The surface this antibody covers is a short run of helices and connecting loops on TnpA, an IS66 family insertion sequence element accessory protein from Succinimonas amylolytica. The binder is an Fv, made of heavy and light variable domains. All structures and binding effects here are computed, and none is measured.

Target: MVSSSNKAIVEKYAKMLTDCAASNLSVRQYAFSHGISNSMLYKWIKIFKERISRGESFPGLVLPVISCPASPQHNPDLVEITDSPVSCQPR

Starting design: VH: QVQLVQSGAEVKKPGSSVKVSCKASGYTFSDYSIHWVRQAPGQGLEWIGWIQPGDGNTEYNEKFKGKATITADESTNTAYMELSSLRSEDTAVYYCARLKKFGGLDYWGQGTLVTVSS VL: DIQMTQSPSTLSASVGDRVTITCRSSQSLTASDGINYLEWYQQKPGKAPKLLIYKASNLQSGVPARFSGSGSGTEFTLTISSLQPDDFATYYCFQPFSIPATFGQGTKVEVK

Structure prediction before any mutation:
């Protein structure tokens, strides 16, 4: 697994994922349009979710919506006021 | 220094298959998607599909599902496209191209002419 | 699928002319963050296409400054401010916004 402790790499992927979320494109579509590895974006989403679950904070990070198990809060019409929650739609 | 080199021209009979190779050099192969584009004689460009070599993920234009199969081999830095059940309308130049970070097919292979004739 | 329609299909021009090619898409190519997913390619006979413009208006490295792109939503233009002999070619717009990605039908710029 690529080291997730490298500050420059963490900041790089935090920005990419935040930009992906702002585009409102799916992760797959954003990766296609930007020439980015799908697998690396999904991997970093998982890394950030795990680190947030352990109590880390990433100010400004917004994770894109992905096809995943439904969030307990599915609320597409509201803006969450937190560091990084992302609503998922079930497939 | 980035370079995509494709396999040579092919002449094929209807019903057969062909596998076109696209060897990449001068960059980290798994970091960039490879796209396949065709151009029939005297016609425009048509997108076939793409592959992410790092995870093997592919997407296809619906027109080419069942016709084209796109694969990649990280050990040789080579992408492949196989065309099955060839017909005369499959006659075209087939290009591979790399998608640059943040958009644009910035490097293209030289093209592979596939001619299907009886 | 997003259809891409170029106009004109063929354009006769002289060296020094200002050339404008229009590309229209059947759906908006502008994402929620304002980025326009529209590219322009140049192709000469027997050669692979060459990237000119990405994200509607960004000039690719090594492309002469006489090339420029503009537009948003469903309408985009490629402009050559003063046509040079090297610019007689066919030009394609391309959308990498939605799968399947699609090209316009092409615009041939030929000697008047």
């Amino acid at each position: 697994m690529v080291s997730s402790s490298n500050k420059a790499i963490v900041e790089k992927y935090a920005k990419m994922l935040t930009d992906c979320a702002a585009s409102n494109l799916s992760v797959r579509q954003y990766a296609f349009s930007h020439g980015i590895s799908n697998s690396m974006l999904y991997k970093w989403i998982k890394i950030f979710k795990e680190r947030i679950s352990r109590g880390e904070s990433f100010p400004g990070l917004v994770l894109p919506v992905i096809s995943c198990p439904a969030s307990p809060q599915h609320n597409p019409d509201l803006v969450e006021i937190t560091d990084s929650p992302v609503s998922c739609q079930p497939r | 220094q980035v370079q995509l080199v494709q396999s040579g021209a092919e002449v094929k009979k209807p019903g057969s298959s062909v596998k076109v190779s696209c060897k990449a050099s001068g960059y980290t192969f798994s970091d960039y998607s490879i796209h396949w584009v065709r151009q029939a004689p005297g016609q425009g460009l048509e997108w076939i599909g793409w592959i992410q070599p790092g995870d093997g993920n592919t997407e296809y234009n619906e027109k080419f599902k069942g016709k084209a199969t796109i694969t990649a081999d990280e050990s040789t830095n080579t992408a492949y496209m196989e065309l099955s059940s060839l017909r005369s309308e499959d006659t075209a130049v087939y290009y591979c191209a790399r998608l640059k970070k943040f958009g644009g097919l910035d490097y293209w292979g030289q093209g592979t002419l596939v001619t299907v004739s009886s | 699928d997003i259809q891409m329609t170029q106009s004109p299909s063929t354009l006769s021009a002289s060296v020094g002319d200002r050339v404008t090619i229009t590309c229209r898409s059947s759906q908006s190519l502008t994402a929620s963050d304002g980025i326009n997913y529209l590219e322009w390619y140049q192709q000469k006979p027997g050669k692979a296409p060459k990237l000119l413009i990405y994200k509607a208006s960004n000039l690719q490295s090594g492309v002469p400054a006489r090339f420029s792109g503009s537009g948003s939503g469903t309408e985009f233009t490629l402009t050559i401010s003063s046509l040079q002999p090297d610019d007689f070619a066919t030009y394609y717009c391309f959308q990498p916004f939605s799968i399947p990605a699609t090209f316009g039908q092409g615009t041939k710029v030929e000697v008047k």

Binder residues carry H: or L: and are numbered sequentially along each chain; unprefixed residues belong to the target. Initially, CDR-L1 lies against Ala22, Ser23 and Leu25, both chains surround the helix bearing Phe32, Ser33 and His34, and CDR-H2 reaches Ile36 through Ser39. Each candidate is built on the working design, the best so far, and compared with it.

The first candidate is L:p.Ala31Val, and its predicted effect is strongly unfavorable for binding. The alanine, in CDR-L1, rests against Ser23. With valine no reliable pose emerges, so crowding by the branched side chain is only a possible explanation.

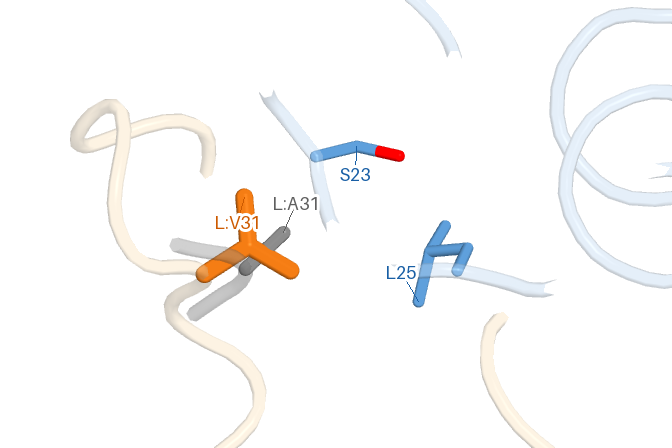
L:p.Ala31Val near Ser23 and Leu25, overlaid on the earlier pose, with the old side chain gray, the new one orange and target residues blue. Each close-up shows one of several predicted models, with close polar atoms joined by dashes; the text follows the consensus of the predictions, so the two can differ.

Judged against the working design, L:p.Ala31Tyr confers greatly diminished predicted binding. A large ring replaces the methyl beside Ser23, and the complex cannot be modelled with confidence. Space here may be limited.

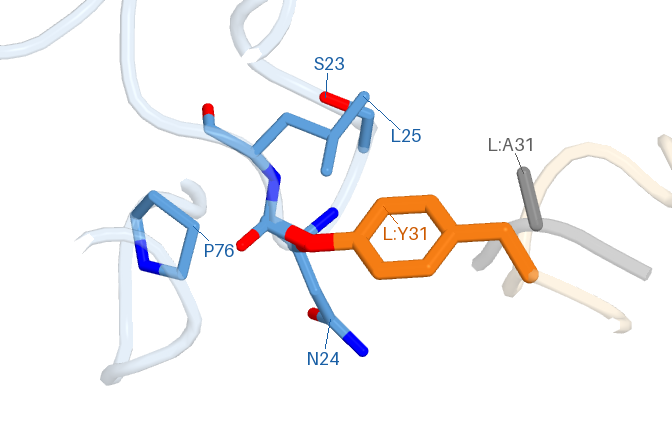
L:p.Ala31Tyr with Ser23, Asn24 and Leu25.

In terms of predicted binding, H:p.Phe102Tyr + L:p.Tyr37Asn is a long step backward. H:Phe102 in CDR-H3 shares a backbone hydrogen bond with His34, while L:Tyr37 in CDR-L1 touches Leu25 and Ser33 and hydrogen-bonds to His34. The candidate has no dependable pose, and we cannot separate the two mutations.

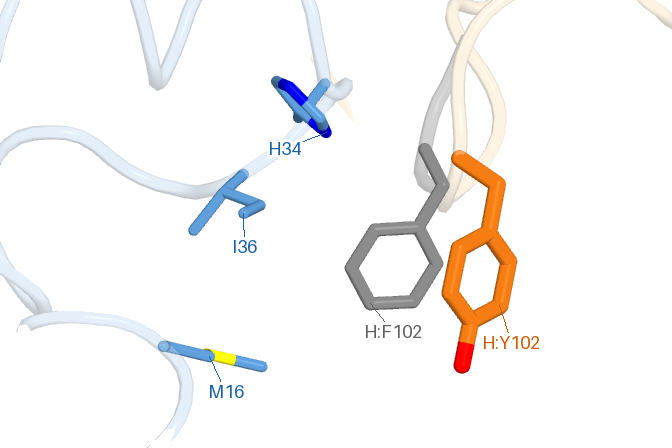
H:p.Phe102Tyr near Met16, His34 and Ile36, overlaid on the earlier pose.

For L:p.Ala31Gly, the computed effect is strongly unfavorable. The methyl against Ser23 is gone and the pose is uncertain. Since shrinking also hurts, bulk cannot be the whole story: alanine plausibly fills a small space while keeping the loop less flexible than glycine would.

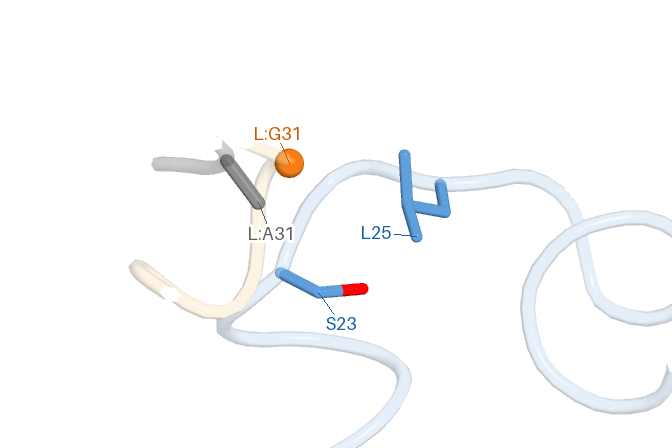
L:p.Ala31Gly near Ser23 and Leu25, overlaid on the earlier pose.

Against the working design, H:p.Gln52Met + H:p.Lys101Pro confers improved predicted binding. In CDR-H2, glutamine's hydrogen bond to the Ile36 backbone gives way to methionine lying along Ile36 and Ser37. In CDR-H3, lysine grazed His34 and Gly35; proline only brushes His34. H:Asp55 gains a hydrogen bond to Ser37 and the L:Phe97 backbone one to Ser33, while H:Phe102 loses its bond to His34. Nonpolar contact or a stiffer loop could explain the gain. Both mutations are carried forward.

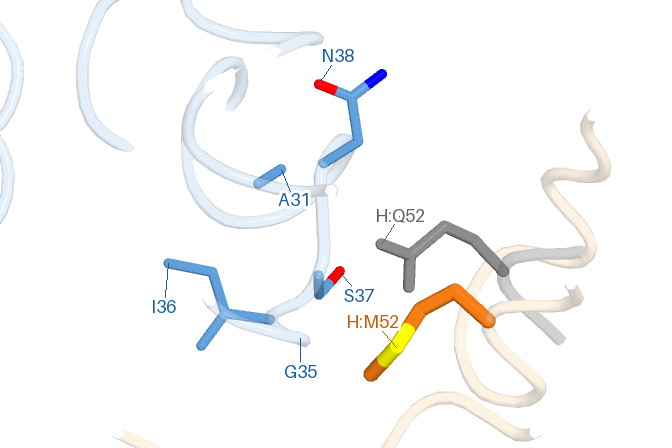
H:p.Gln52Met with Gly35, Ile36, Ser37 and Asn38.

In modelled binding, H:p.Asn57Gly is neither a gain nor a loss. This CDR-H2 asparagine only skims Asn38, and glycine makes no lasting contact. H:Trp50 picks up Gly35, perhaps compensating. The working design keeps asparagine.

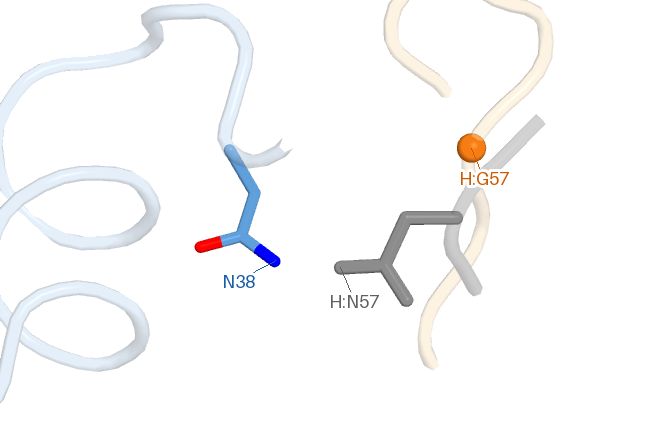
H:p.Asn57Gly with Asn38.

The predicted effect of L:p.Ser32Thr is neutral. This CDR-L1 residue bonds to Ser23 backbone to backbone, which threonine does too. Added contact with Asn24 brings no evident benefit, and serine stays.

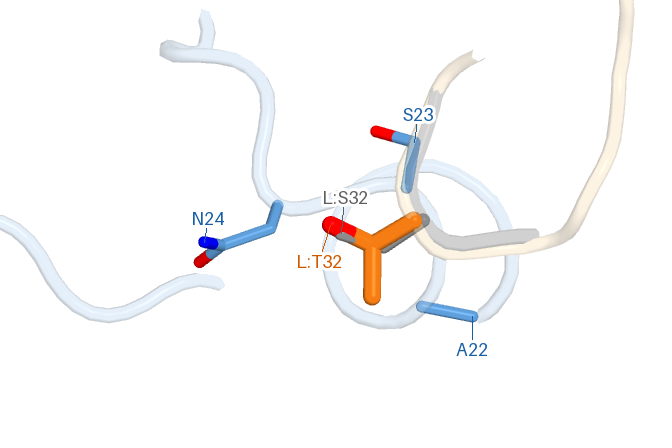
L:p.Ser32Thr with Ala22, Ser23 and Asn24.

Relative to the working design, H:p.Asp55Asn + L:p.Ser32Trp confers much weaker predicted binding. Asparagine in CDR-H2 still hydrogen-bonds to Ser37 and Ser39, though it lacks aspartate's charge and its close fit against Ser39. Tryptophan retains the Ser23 backbone bond and reaches Ser23's neighbor Asn24. These modest contact changes do not explain so large a loss.

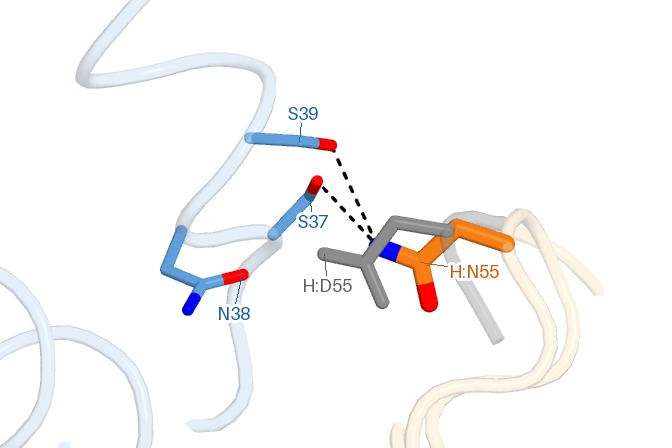
H:p.Asp55Asn with Ser37, Asn38 and Ser39.

For predicted binding, H:p.Asp55Thr + L:p.Asp33Tyr is a major step backward. The heavy-chain aspartate bonds to Ser37 and Ser39; the light-chain one, in CDR-L1, sits against Ala22 and Ser23. With opposite ends of the site altered, no trustworthy pose is found, and either mutation could be responsible.

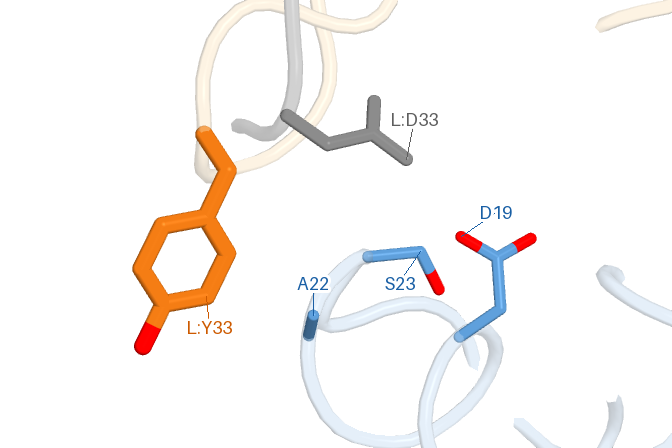
L:p.Asp33Tyr with Asp19, Ala22 and Ser23.

Next comes H:p.Trp50Tyr + L:p.Ala31Asn, with an unfavorable computed effect. The smaller CDR-H2 ring still meets Phe32. Asparagine keeps the Leu25 contact that alanine now has and hydrogen-bonds to the Ser23 backbone, but L:Ser32 trades its own Ser23 bond for one to Asn24. L:Tyr37 lets go of Leu25, and H:His35 of Phe32. A new hydrogen bond can come at its neighbors' expense, although neither mutation is isolated here.

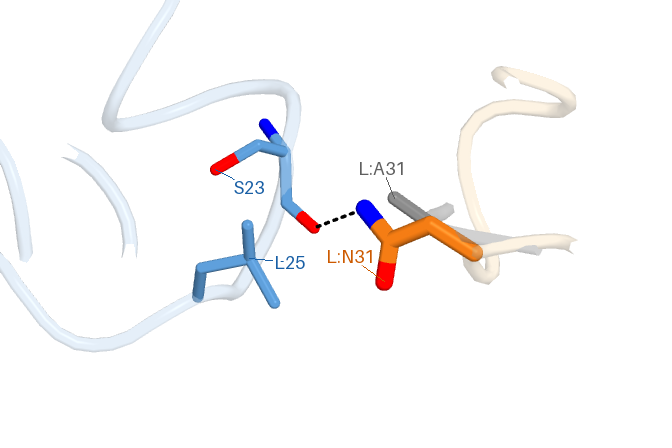
L:p.Ala31Asn with Ser23 and Leu25.

Judged against the working design, L:p.Tyr37Ile confers improved predicted binding. Tyrosine touched Leu25, Ser33 and His34 and hydrogen-bonded to the last; isoleucine touches only Ser33. H:His35 loses Phe32, but H:Phe102 now reaches Met16 and Tyr30 and recovers its backbone bond with His34. The smaller side chain probably lets that ring settle onto a hydrophobic patch. Asparagine is also smaller, but it is polar and came with a change to the ring itself. Isoleucine joins the working design.

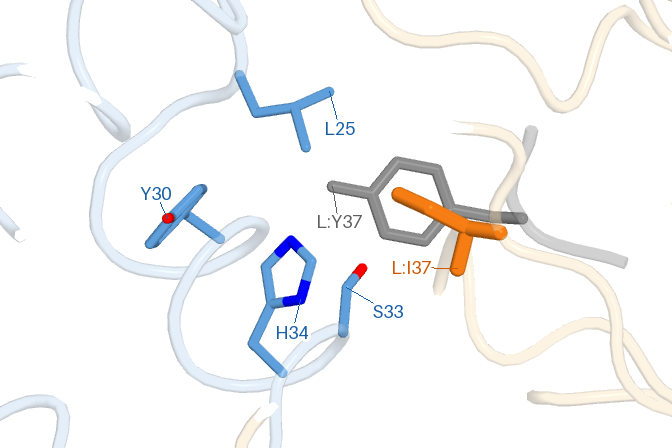
L:p.Tyr37Ile with Leu25, Tyr30, Ser33 and His34.

In terms of modelled binding, L:p.Asp33Tyr + L:p.Ile99Leu is a large step backward. The aspartate adjoins Ala22 and Ser23, and the CDR-L3 isoleucine helps enclose Phe32. The pose becomes unreliable, so we learn little about the conservative leucine swap itself.

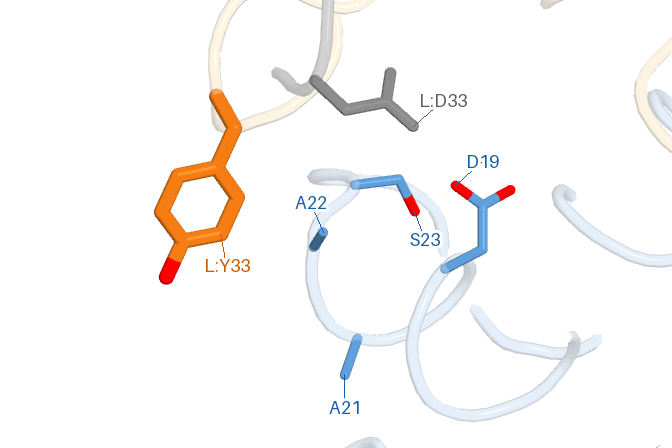
L:p.Asp33Tyr with Asp19, Ala21, Ala22 and Ser23.

With H:p.Ser33Trp + L:p.Asp33Thr, the predicted effect is strongly unfavorable. The CDR-H1 serine lightly touches Gly35, where an indole may not fit, and threonine removes the carboxylate beside Ala22 and Ser23. Without a credible pose, both explanations stay open.

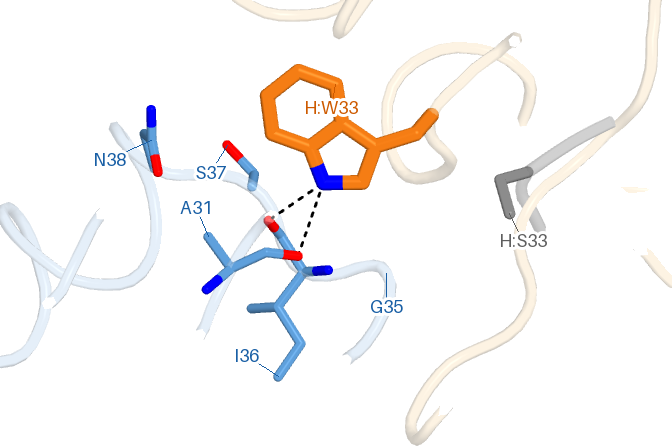
H:p.Ser33Trp with Gly35, Ile36 and Ser37.

Compared with the working design, L:p.Asp33Tyr alone confers greatly diminished predicted binding. Tyrosine keeps Ala22 but loses Ser23. H:His35 regains Phe32, while H:Phe102 slips off Tyr30 and Ile36, suggesting that the disturbance spreads across the interface. This mutation might therefore account for the losses in both pairs containing it.

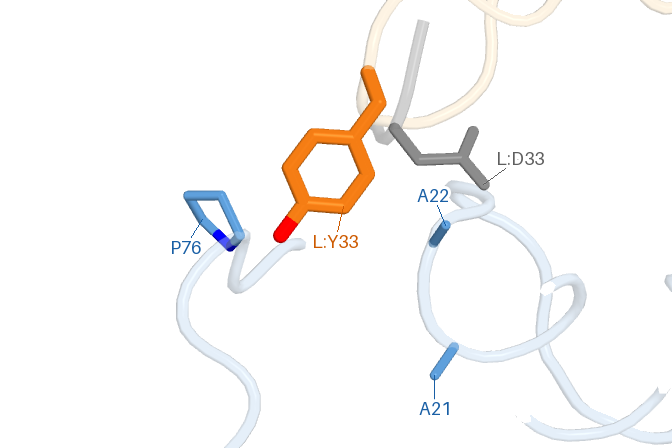
L:p.Asp33Tyr near Ala21 and Ala22, with the previous binder overlaid on the new pose.

For predicted binding, H:p.Asn57Gly, now made with L:Ile37 present, is a step backward. Again the faint contact with Asn38 disappears, but this time H:Trp50 gains nothing. The contacts do not settle why the outcome differs; a neutral mutation need not stay neutral on another background.

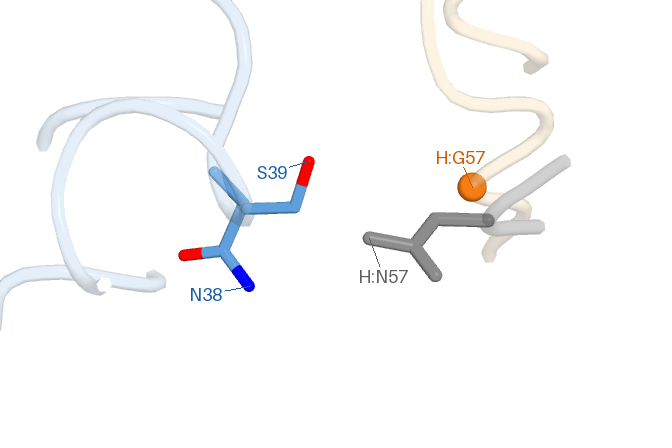
H:p.Asn57Gly with Asn38 and Ser39.

The computed effect of H:p.Leu99Arg is favorable for binding. Leucine in CDR-H3 lay against Gly35; arginine preserves that contact and adds a hydrogen bond to the Ser33 backbone. Carbonyls near a helix's C-terminal end are often free to accept such bonds, which likely suits a long, positively charged donor. Arginine is carried forward.

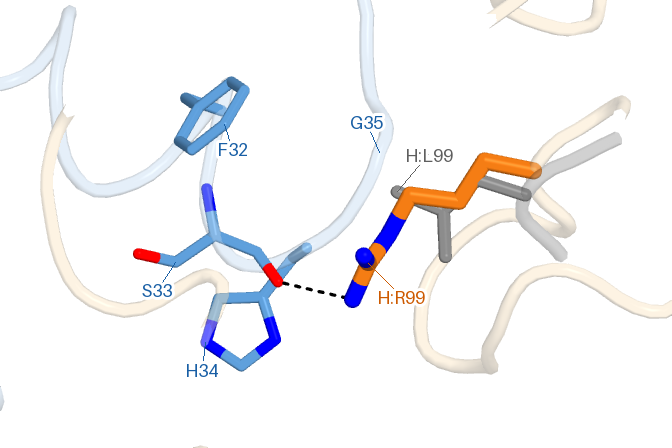
H:p.Leu99Arg with Phe32, Ser33, His34 and Gly35.

Against the working design, H:p.Phe102Leu + L:p.Asp33Lys confers far weaker predicted binding. Leucine holds on to His34, backbone bond included, but misses Met16, Tyr30 and Ile36. Lysine reverses the charge and has no stable contact where aspartate met Ala22 and Ser23, and L:Ala31 and L:Ser32 lose their hold on Ser23. Both regions suffer, so neither mutation can take sole blame.

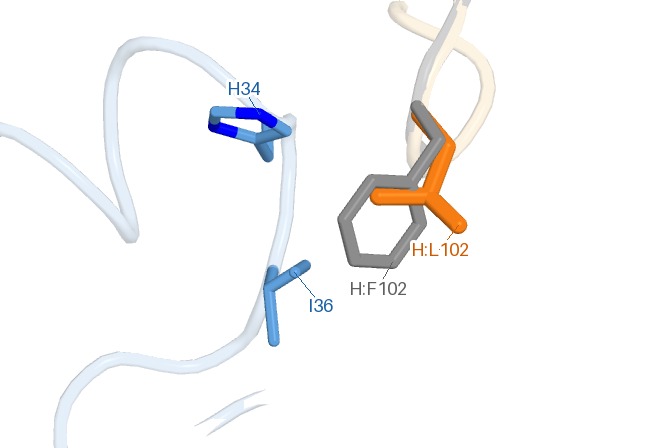
H:p.Phe102Leu near His34 and Ile36, with the previous binder overlaid on the new pose.

The best design overall is H:p.Gln52Met + H:p.Leu99Arg + H:p.Lys101Pro + L:p.Tyr37Ile. It is predicted to bind far better than the start, with a confidently modelled interface.

Final design: VH: QVQLVQSGAEVKKPGSSVKVSCKASGYTFSDYSIHWVRQAPGQGLEWIGWIMPGDGNTEYNEKFKGKATITADESTNTAYMELSSLRSEDTAVYYCARRKPFGGLDYWGQGTLVTVSS VL: DIQMTQSPSTLSASVGDRVTITCRSSQSLTASDGINILEWYQQKPGKAPKLLIYKASNLQSGVPARFSGSGSGTEFTLTISSLQPDDFATYYCFQPFSIPATFGQGTKVEVK

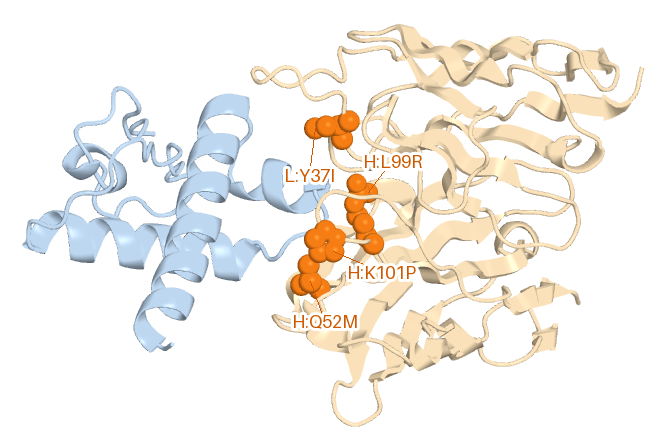
The whole final complex, with the target pale blue, the binder pale orange and the mutated side chains as orange spheres.

For this target, the predictions favor a largely aromatic and aliphatic enclosure for Phe32, supplied by H:His35, H:Trp47, H:Trp50, L:Ile99 and L:Ala101. They favor the ring of H:Phe102 spanning Met16, Tyr30, His34 and Ile36, with a compact nonpolar L:Ile37 apparently leaving it room. H:Met52 and H:Pro101, supported only as a pair, give Ile36 nonpolar neighbors.

The favored polar contacts include H:Arg99 donating to the Ser33 backbone and H:Asp55 bonding to Ser37 and Ser39. The salt bridge from H:Glu59 to Arg28 and the backbone bonds from L:Pro96 to Ser33 and L:Phe97 to Gln29 persist, although those binder positions are never varied.

Around Ala22, Ser23 and Leu25, the predictions favor small side chains: alanine at L:31, serine or threonine at L:32 and aspartate at L:33. They argue against enlarging L:Ala31 or removing its methyl, placing tyrosine at L:33, and trimming H:Asn57 to glycine once L:Ile37 is present. Replacing H:Asp55 or H:Phe102 also looks risky, though that evidence comes only from paired mutations.